Scientist: How does a binder grip a surface where exposed strand backbone lies beside loops mixing greasy and charged side chains? That is the problem posed by this site on a DUF4280 domain-containing protein from Myroides odoratus.

The target sequence is: MKKQTSIPSPSVSEFIVCSGAQCTCTGNPSLFPELRISTHKKYYANAVDKLIATIEDTQFVEGPSPFKTCKHKKGYDKSCLYQPLGFWKVEANADFPSIGERDILTETGTLECVMGGTISIHHHGQVITV

The starting nanobody is: QVQLQESGGGLVQAGGSLRLSCAASGSIDSILSMGWYRQAPGKEREQVAGINSRGRTRYADSVKGRFTISRDNDTVYLQMNSLKPEDTAVYYCAALALSPGRYLKIERYWGQGTQVTVSS

Computed backbone of the complex, before any changes:
């Protein structure tokens, strides 16, 4: 992607993902399972119960078949066989913003599944507190 | 707001060394990490090196062992050794900072870029 070079300015503004975030998969785009934050218990968004997600948080609250079905599978058995290929990739992660020793997940994150699905952030999970 | 000022680019023979500097100003307490990107003509921008507020570093595979990023307060440096013609690019300083507000955001700020040319 070409970058403007003559008058640089802030080019990215991305919400941080936290507990309560919902994901979607191209294999079943009708379901939005909740991302489980398990890589730390230290860093919170604006609310005391909203742990900030890292790129290593690749599990779901719903368990090992979070999308139930997968249209990328061939044959009669369309059950979700979720296995991530590595960690989340984020567009803004070119500098590695860290929480402790882990990179932060932002709403641009994508994650590939071995069955051919692409998982992305449907909702970042942050809430406004008063 | 974060403002970034780069310096230290130039022309150098293959095998030579160059040191880039980037001074940050403005809301520097909100900076999570700083780093260097480069973009050669006709190629996509790539991250070269990064350093976070705790001093942890990251490098692109193409520069490991040759480039070293370091930080002294609000200034970040890129020491480039054993330079090759394929290192020729515009080098950009970048910072990722927390945005103030009711939602937490990460914003990326760029310097103006500095040309590095490695002749064979």
């Amino acid at each position: 992607m070409k970058k403007q070079t003559s008058i640089p300015s802030p080019s990215v503004s991305e919400f941080i993902v936290c507990s309560g975030a919902q994901c979607t998969c191209t294999g079943n785009p009708s379901l939005f399972p909740e991302l489980r934050i398990s890589t730390h218990k230290k860093y919170y968004a604006n609310a005391v119960d909203k742990l900030i997600a890292t790129i290593e948080d690749t599990q779901f609250v719903e368990g090992p078949s979070p999308f139930k079905t997968c249209k990328h599978k061939k044959g009669y058995d369309k059950s979700c066989l979720y296995q991530p290929l590595g960690f989340w990739k984020v567009e803004a992660n070119a500098d590695f913003p860290s929480i402790g020793e882990r990179d932060i997940l932002t709403e641009t994150g994508t994650l590939e599944c071995v069955m051919g699905g692409t998982i992305s952030i449907h909702h970042h999970g942050q809430v406004i507190t008063v | 707001q974060v403002q970034l000022q780069e310096s230290g680019g130039g022309l150098v023979q293959a095998g030579g060394s160059l040191r880039l500097s980037c001074a940050a100003s403005g809301s520097i307490d909100s900076i999570l990490s700083m780093g260097w990107y480069r973009q050669a003509p006709g190629k996509e921008r790539e991250q070269v090196a990064g350093i976070n507020s705790r001093g942890r570093t990251r490098y692109a595979d193409s520069v490991k062992g040759r480039f070293t990023i370091s930080r002294d307060n609000d200034t970040v440096y890129l020491q480039m050794n054993s330079l090759k013609p394929e290192d020729t690019a515009v080098y950009y300083c970048a910072a990722l900072a927390l945005s103030p507000g009711r939602y937490l955001k990460i914003e990326r700020y760029w310097g103006q870029g500095t040309q590095v040319t490695v002749s064979s």

Colleague: It must cover the greasy parts while giving buried polar groups partners to replace water. Every structure and outcome here is predicted, and none is measured. Numbering runs sequentially along each chain, and all mutations are in the binder.

Scientist: What does Ile51Pro + Tyr103Leu + Lys105Ile do?

Colleague: It comes out far behind the start in the prediction, with no reliable placement. In the starting CDR3 loop, Tyr103 lies against target Phe15, His124, Gln126, Val127 and Ile128, and Lys105 against target Glu14 and Phe15. The replacements may cover these poorly, or proline may distort CDR2.

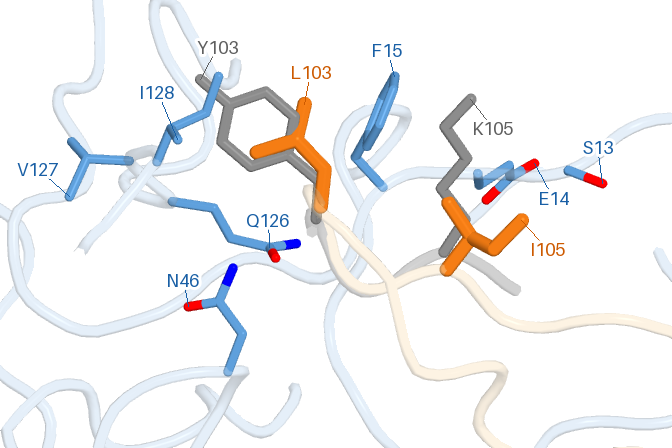
Tyr103Leu and Lys105Ile near target Glu14, Phe15 and Ile128, with old side chains gray, new ones orange and target residues blue. The close-ups each come from a single predicted structure, whose polar contacts are dashed; the text goes by what most predictions agree on, which may be fewer bonds.

Scientist: And Arg102Asp + Ile106Leu + Glu107Tyr?

Colleague: This also falls far behind the start. Originally, binder Arg102 touches target Ile128, binder Ile106 sits against target Ile16 and Pro97, and binder Glu107 hydrogen-bonds to target Ser13. The variant has no trustworthy pose to show which mutation hurts.

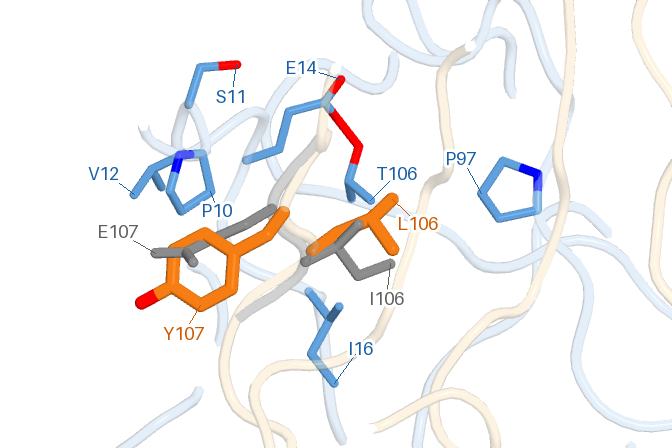
Ile106Leu and Glu107Tyr near target Glu14, Ile16 and Pro97.

Scientist: How does Leu104Val + Arg108Gly + Tyr109Thr fare?

Colleague: Far behind the start, again without a dependable pose. Binder Leu104 and Arg108 pair their backbones with target Ile16 and Val12, like neighboring strands in a sheet. Flexible glycine might loosen that pairing, and valine may not reach target Ala45 as leucine does. Binder Tyr109 only grazes target Pro10.

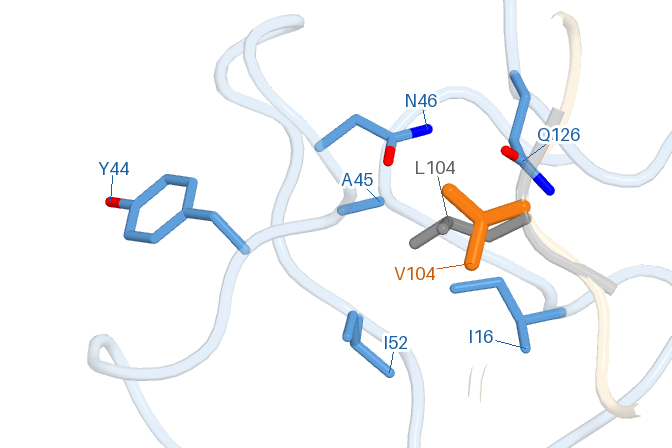
Leu104Val near target Ile16, Ala45 and Asn46.

Scientist: What about Arg56Glu + Leu104Thr + Ile106Leu?

Colleague: It comes out ahead and becomes the best design so far. Binder Thr104 keeps leucine's backbone bonds to target Ile16 and Gln126 and adds hydrogen bonds to target Asn46, a plausible benefit of its hydroxyl. Binder Leu106 keeps its backbone pairing with target Glu14 but loses target Ile16 and Ile104. In CDR2, Glu56 gives up a bond to target Glu101 and approaches the like-charged target Asp103, so the gain may come despite it.

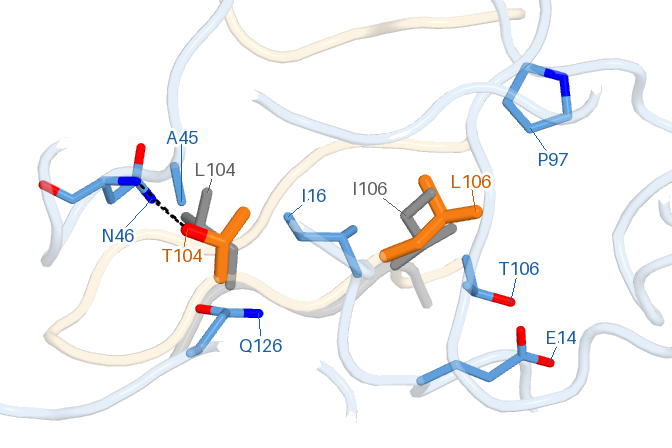
Leu104Thr and Ile106Leu near target Ile16, Asn46 and Pro97.

Scientist: Building on that, what does Leu32Ala + Gly50Pro + Arg108Gln give?

Colleague: It finishes about level and is not kept. In CDR1, Ala32 still touches target Pro97 but no longer reaches target Ile104. In CDR2, Pro50 adds contact with target Asp95, while binder Gln108 replaces a salt bridge to that aspartate with a neutral hydrogen bond. Gains and losses may cancel.

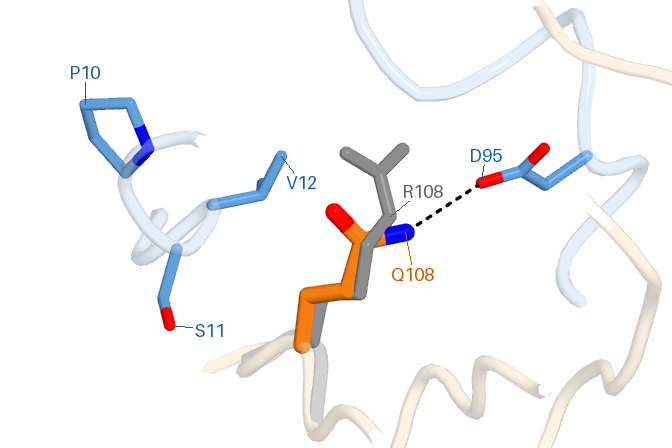
Arg108Gln near target Ser11, Val12 and Asp95.

Scientist: And Ser33Asp + Ser99Arg + Gly101Arg?

Colleague: The prediction puts it behind the best design so far. In CDR1, Ser33 hydrogen-bonds to the backbone of target Asp95. Aspartate loses that bond and brings negative charge near an acidic residue, which may explain the drop. Binder Gln47 also loses its bond to target Ala94, and neither new CDR3 arginine finds a lasting partner.

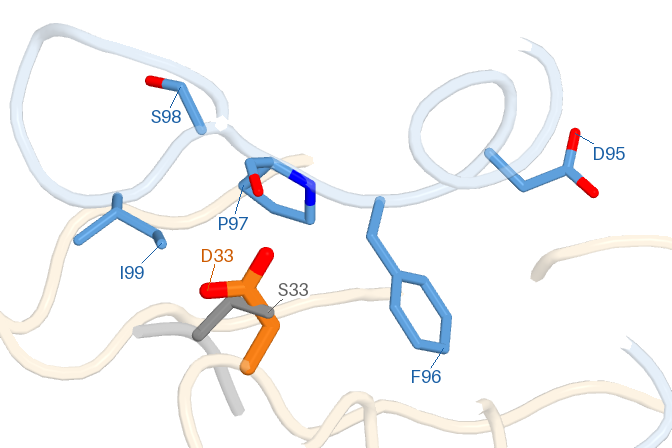
Ser33Asp near target Asp95, Phe96 and Pro97.

Scientist: What happens with Leu96Tyr + Arg102Leu + Arg108Gln?

Colleague: It roughly ties, so the best design so far stands. In CDR3, the larger Tyr96 adds target Ala92 to leucine's contacts, and Leu102 rests against target Ala47. Binder Gln108 keeps its backbone pairing with target Val12 but loses the salt bridge to target Asp95, perhaps offsetting the added coverage.

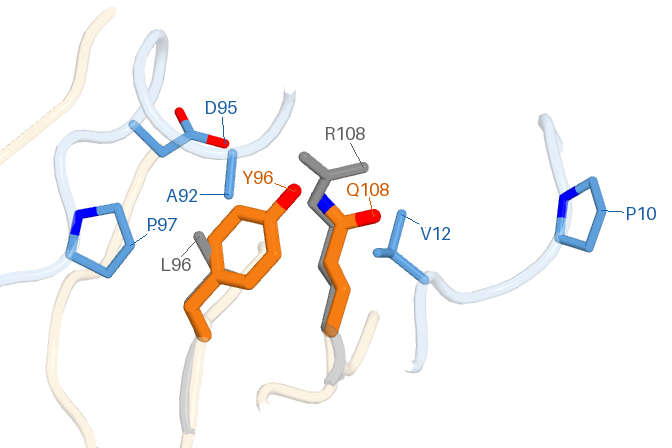
Leu96Tyr and Arg108Gln near target Val12, Ala92 and Asp95.

Scientist: How about Ser33Leu + Arg58Ile + Arg102Gln + Tyr103Phe?

Colleague: That variant comes out behind. Binder Leu33 and Ile58 both meet target Ile99, but their greasy side chains cannot replace the old hydrogen bonds to the target backbone at Asp95 and Asn93. The binder shifts, and its Leu32 loses backbone pairing with target Ser98. Binder Gln102 and Phe103 both lie against target Ile128, so the trouble more likely starts at 33 or 58.

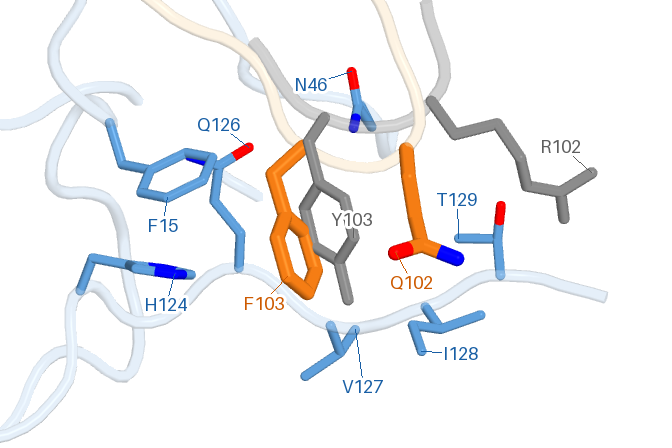
Tyr103Phe and Arg102Gln near target Phe15, His124 and Ile128.

Scientist: What does Ile28Thr + Ser99Thr + Thr104Leu + Leu106Ile do?

Colleague: It lands behind the best design so far. Binder positions 28 and 99 make no persistent contact before or after, while 104 and 106 return to their starting residues. Binder Ile106 regains target Ile16, but binder Leu104 loses the hydrogen bonds to target Asn46. That supports a role for threonine's hydroxyl without isolating it.

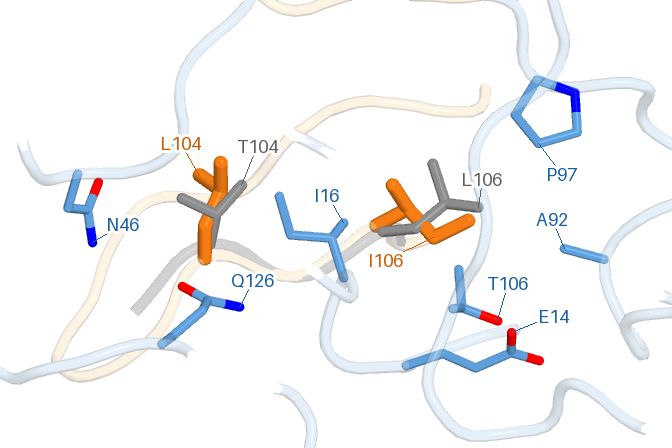
Leu106Ile and Thr104Leu near target Ile16, Asn46 and Pro97.

Scientist: And Gly50Pro + Tyr103Phe + Arg108Gln?

Colleague: This comes out ahead in the prediction, and all three mutations carry forward. Binder Pro50 lies against target Asp95 and Phe96, where glycine offers almost nothing. Binder Phe103 keeps tyrosine's contacts and adds target Val127, suggesting that the hydroxyl is dispensable. Binder Gln108 loses the salt bridge, while framework Trp110 gains a hydrogen bond to target Ser11. Pro50 and Gln108 only tie when combined with Leu32Ala, so the accompanying mutation seems to matter.

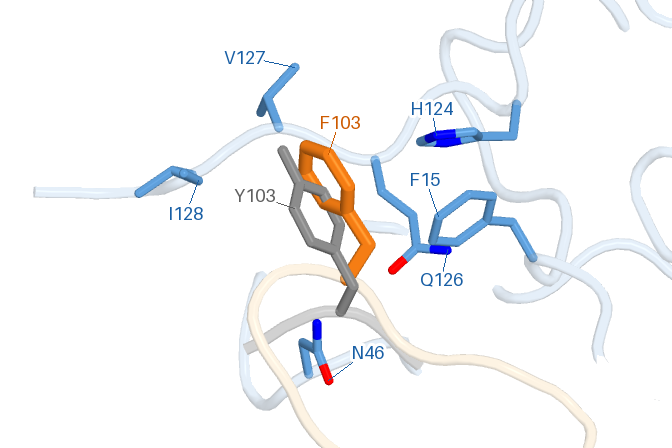
Tyr103Phe near target Phe15, His124, Val127 and Ile128.

Scientist: From there, what about Leu32Ala + Leu96Tyr + Leu98Ile + Pro100Arg?

Colleague: It moves ahead and becomes the best design so far. In CDR3, Ile98 settles against target Ile16, Ile99 and Ile104, a greasy patch that leucine only brushes, and Arg100 gains hydrogen bonds to the target backbone at Tyr44 and Ala45. Binder Tyr96 trades target Val12 for Ala92, and binder Ala32 covers less but still pairs with the backbone of target Ser98. The new CDR3 contacts are a likely cause, though no single mutation can take the credit.

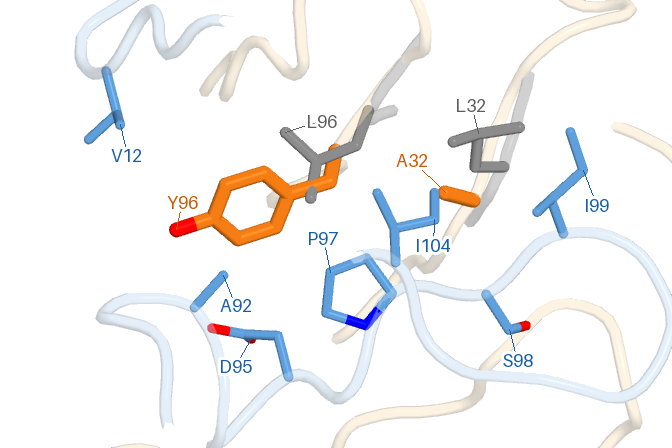
Leu32Ala and Leu96Tyr near target Ala92, Asp95, Pro97 and Ser98.

Scientist: How does Arg58Ile + Lys105Glu + Glu107Asn compare?

Colleague: It drops far behind. Beforehand, binder Arg58 touches target Phe96, binder Lys105 lies along target Glu14 and Phe15, and binder Glu107 bonds to target Ser13. Afterward the binder sits differently, and none of the three holds a contact. Repulsion between binder Glu105 and target Glu14 could contribute.

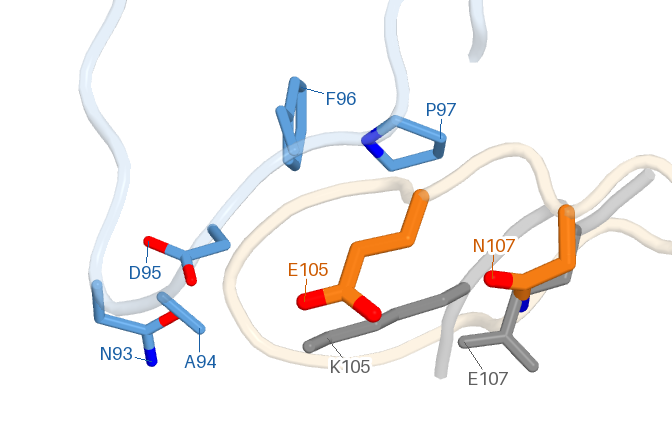
Lys105Glu and Glu107Asn, with the old binder laid onto the new pose and target Asn93 through Pro97 drawn.

Scientist: And Ser33Tyr + Thr57Leu + Lys105Glu?

Colleague: Also far behind the best design so far. Binder Tyr33 touches target Asp95 and Pro97 but loses serine's hydrogen bond, and binder Leu57 has no stable contact. Binder Glu105 gains a bond to target Ser13, yet places an acid beside target Glu14. Either the lost bond or the reversed charge could be responsible.

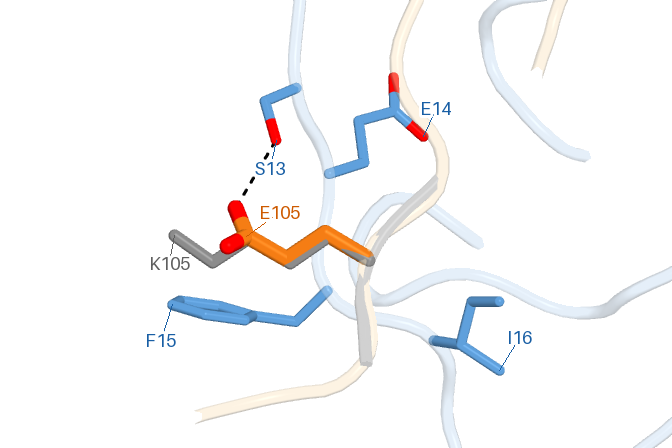
Lys105Glu near target Ser13, Glu14 and Phe15.

Scientist: What comes of Ile98Arg + Phe103Leu + Glu107Ala?

Colleague: The prediction leaves it far behind. Binder Arg98 bonds to the backbone of target Tyr44 but abandons target Ile99 and Ile104, and a charge probably suits that patch poorly. Binder Leu103 trades target His124 for Val127 and has no ring to offer target Phe15. Binder Ala107 loses the hydrogen bond to target Ser13. Each is a plausible cost.

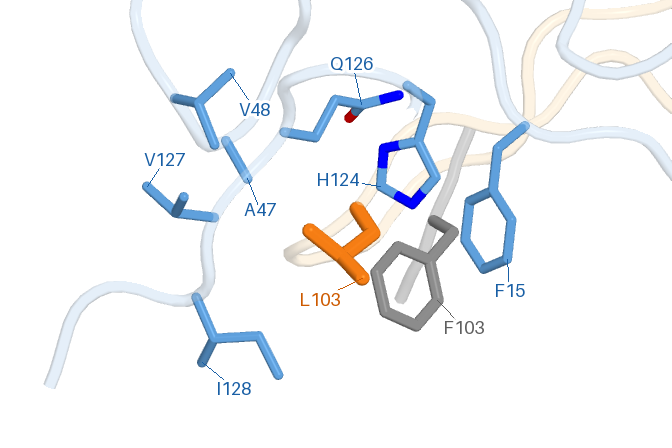
Phe103Leu near target Phe15, His124 and Ile128.

Scientist: What about Ser33Pro + Ile98Pro + Thr104Gly?

Colleague: It comes out far behind, with no credible placement. The mutations remove the binder hydroxyls that bond to target Asp95 and Asn46, along with the side chain covering the target's isoleucines. Two prolines and a glycine could also reshape the loops, but there are no new contacts to settle the cause.

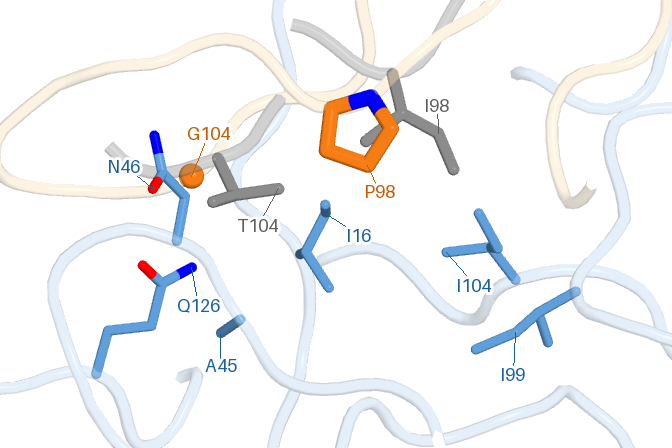
Thr104Gly and Ile98Pro near target Ile16, Asn46 and Ile99.

Scientist: And Ala32Ile + Arg58Lys + Tyr96Leu + Arg100Phe?

Colleague: This falls far behind as well. Binder Phe100 merely skims target Tyr44, losing arginine's hydrogen bonds, and binder Ile32 loses backbone pairing with target Ser98. Binder Leu96 keeps only target Pro97, while binder Lys58 still touches target Phe96. Earlier leading designs have Leu96 and lack Arg100, so a drop this large may reflect the combination.

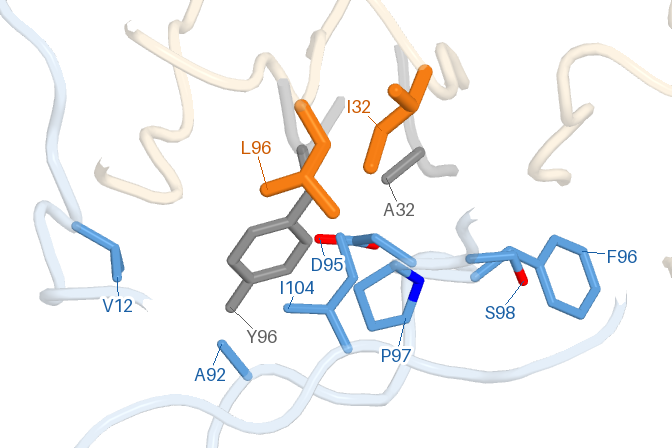
Tyr96Leu and Ala32Ile near target Ala92, Pro97 and Ser98.

Scientist: Which design is best overall?

Colleague: The one carrying Leu32Ala + Gly50Pro + Arg56Glu + Leu96Tyr + Leu98Ile + Pro100Arg + Tyr103Phe + Leu104Thr + Ile106Leu + Arg108Gln. It comes out far ahead of the start, with a confidently predicted interface.

Its sequence is: QVQLQESGGGLVQAGGSLRLSCAASGSIDSIASMGWYRQAPGKEREQVAPINSRGETRYADSVKGRFTISRDNDTVYLQMNSLKPEDTAVYYCAAYAISRGRFTKLEQYWGQGTQVTVSS

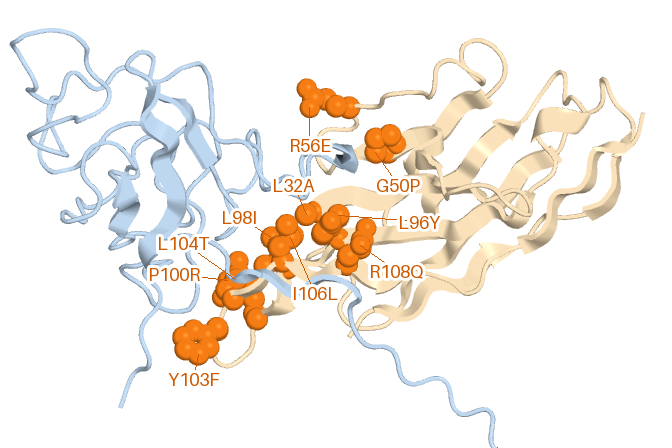
The final complex, with the target pale blue, the binder pale orange and side chains that differ from the start as orange spheres.

Scientist: So what does this target want from a binder?

Colleague: The predictions favor a CDR3 whose backbone at 104, 106 and 108 pairs with target Ile16, Glu14 and Val12. Along that stretch they favor an aromatic ring at 103 against target Phe15, threonine at 104 toward target Asn46, lysine at 105 beside target Glu14, and glutamate at 107 bonding to target Ser13. Nearby, they favor isoleucine at binder 98 on the greasy patch and arginine at binder 100 reaching the target backbone.

Against the target loop from Asp95 to Ser98, the preferred binder has small residues at 32 and 33, with serine's hydroxyl at 33, plus proline at 50 and tyrosine at 96. The predictions argue against replacing binder Ser33, or putting isoleucine at 58, arginine or proline at 98, leucine at 103, an acid at 105, or glycine in the paired stretch. Because the mutations come in groups, each of these preferences remains an inference.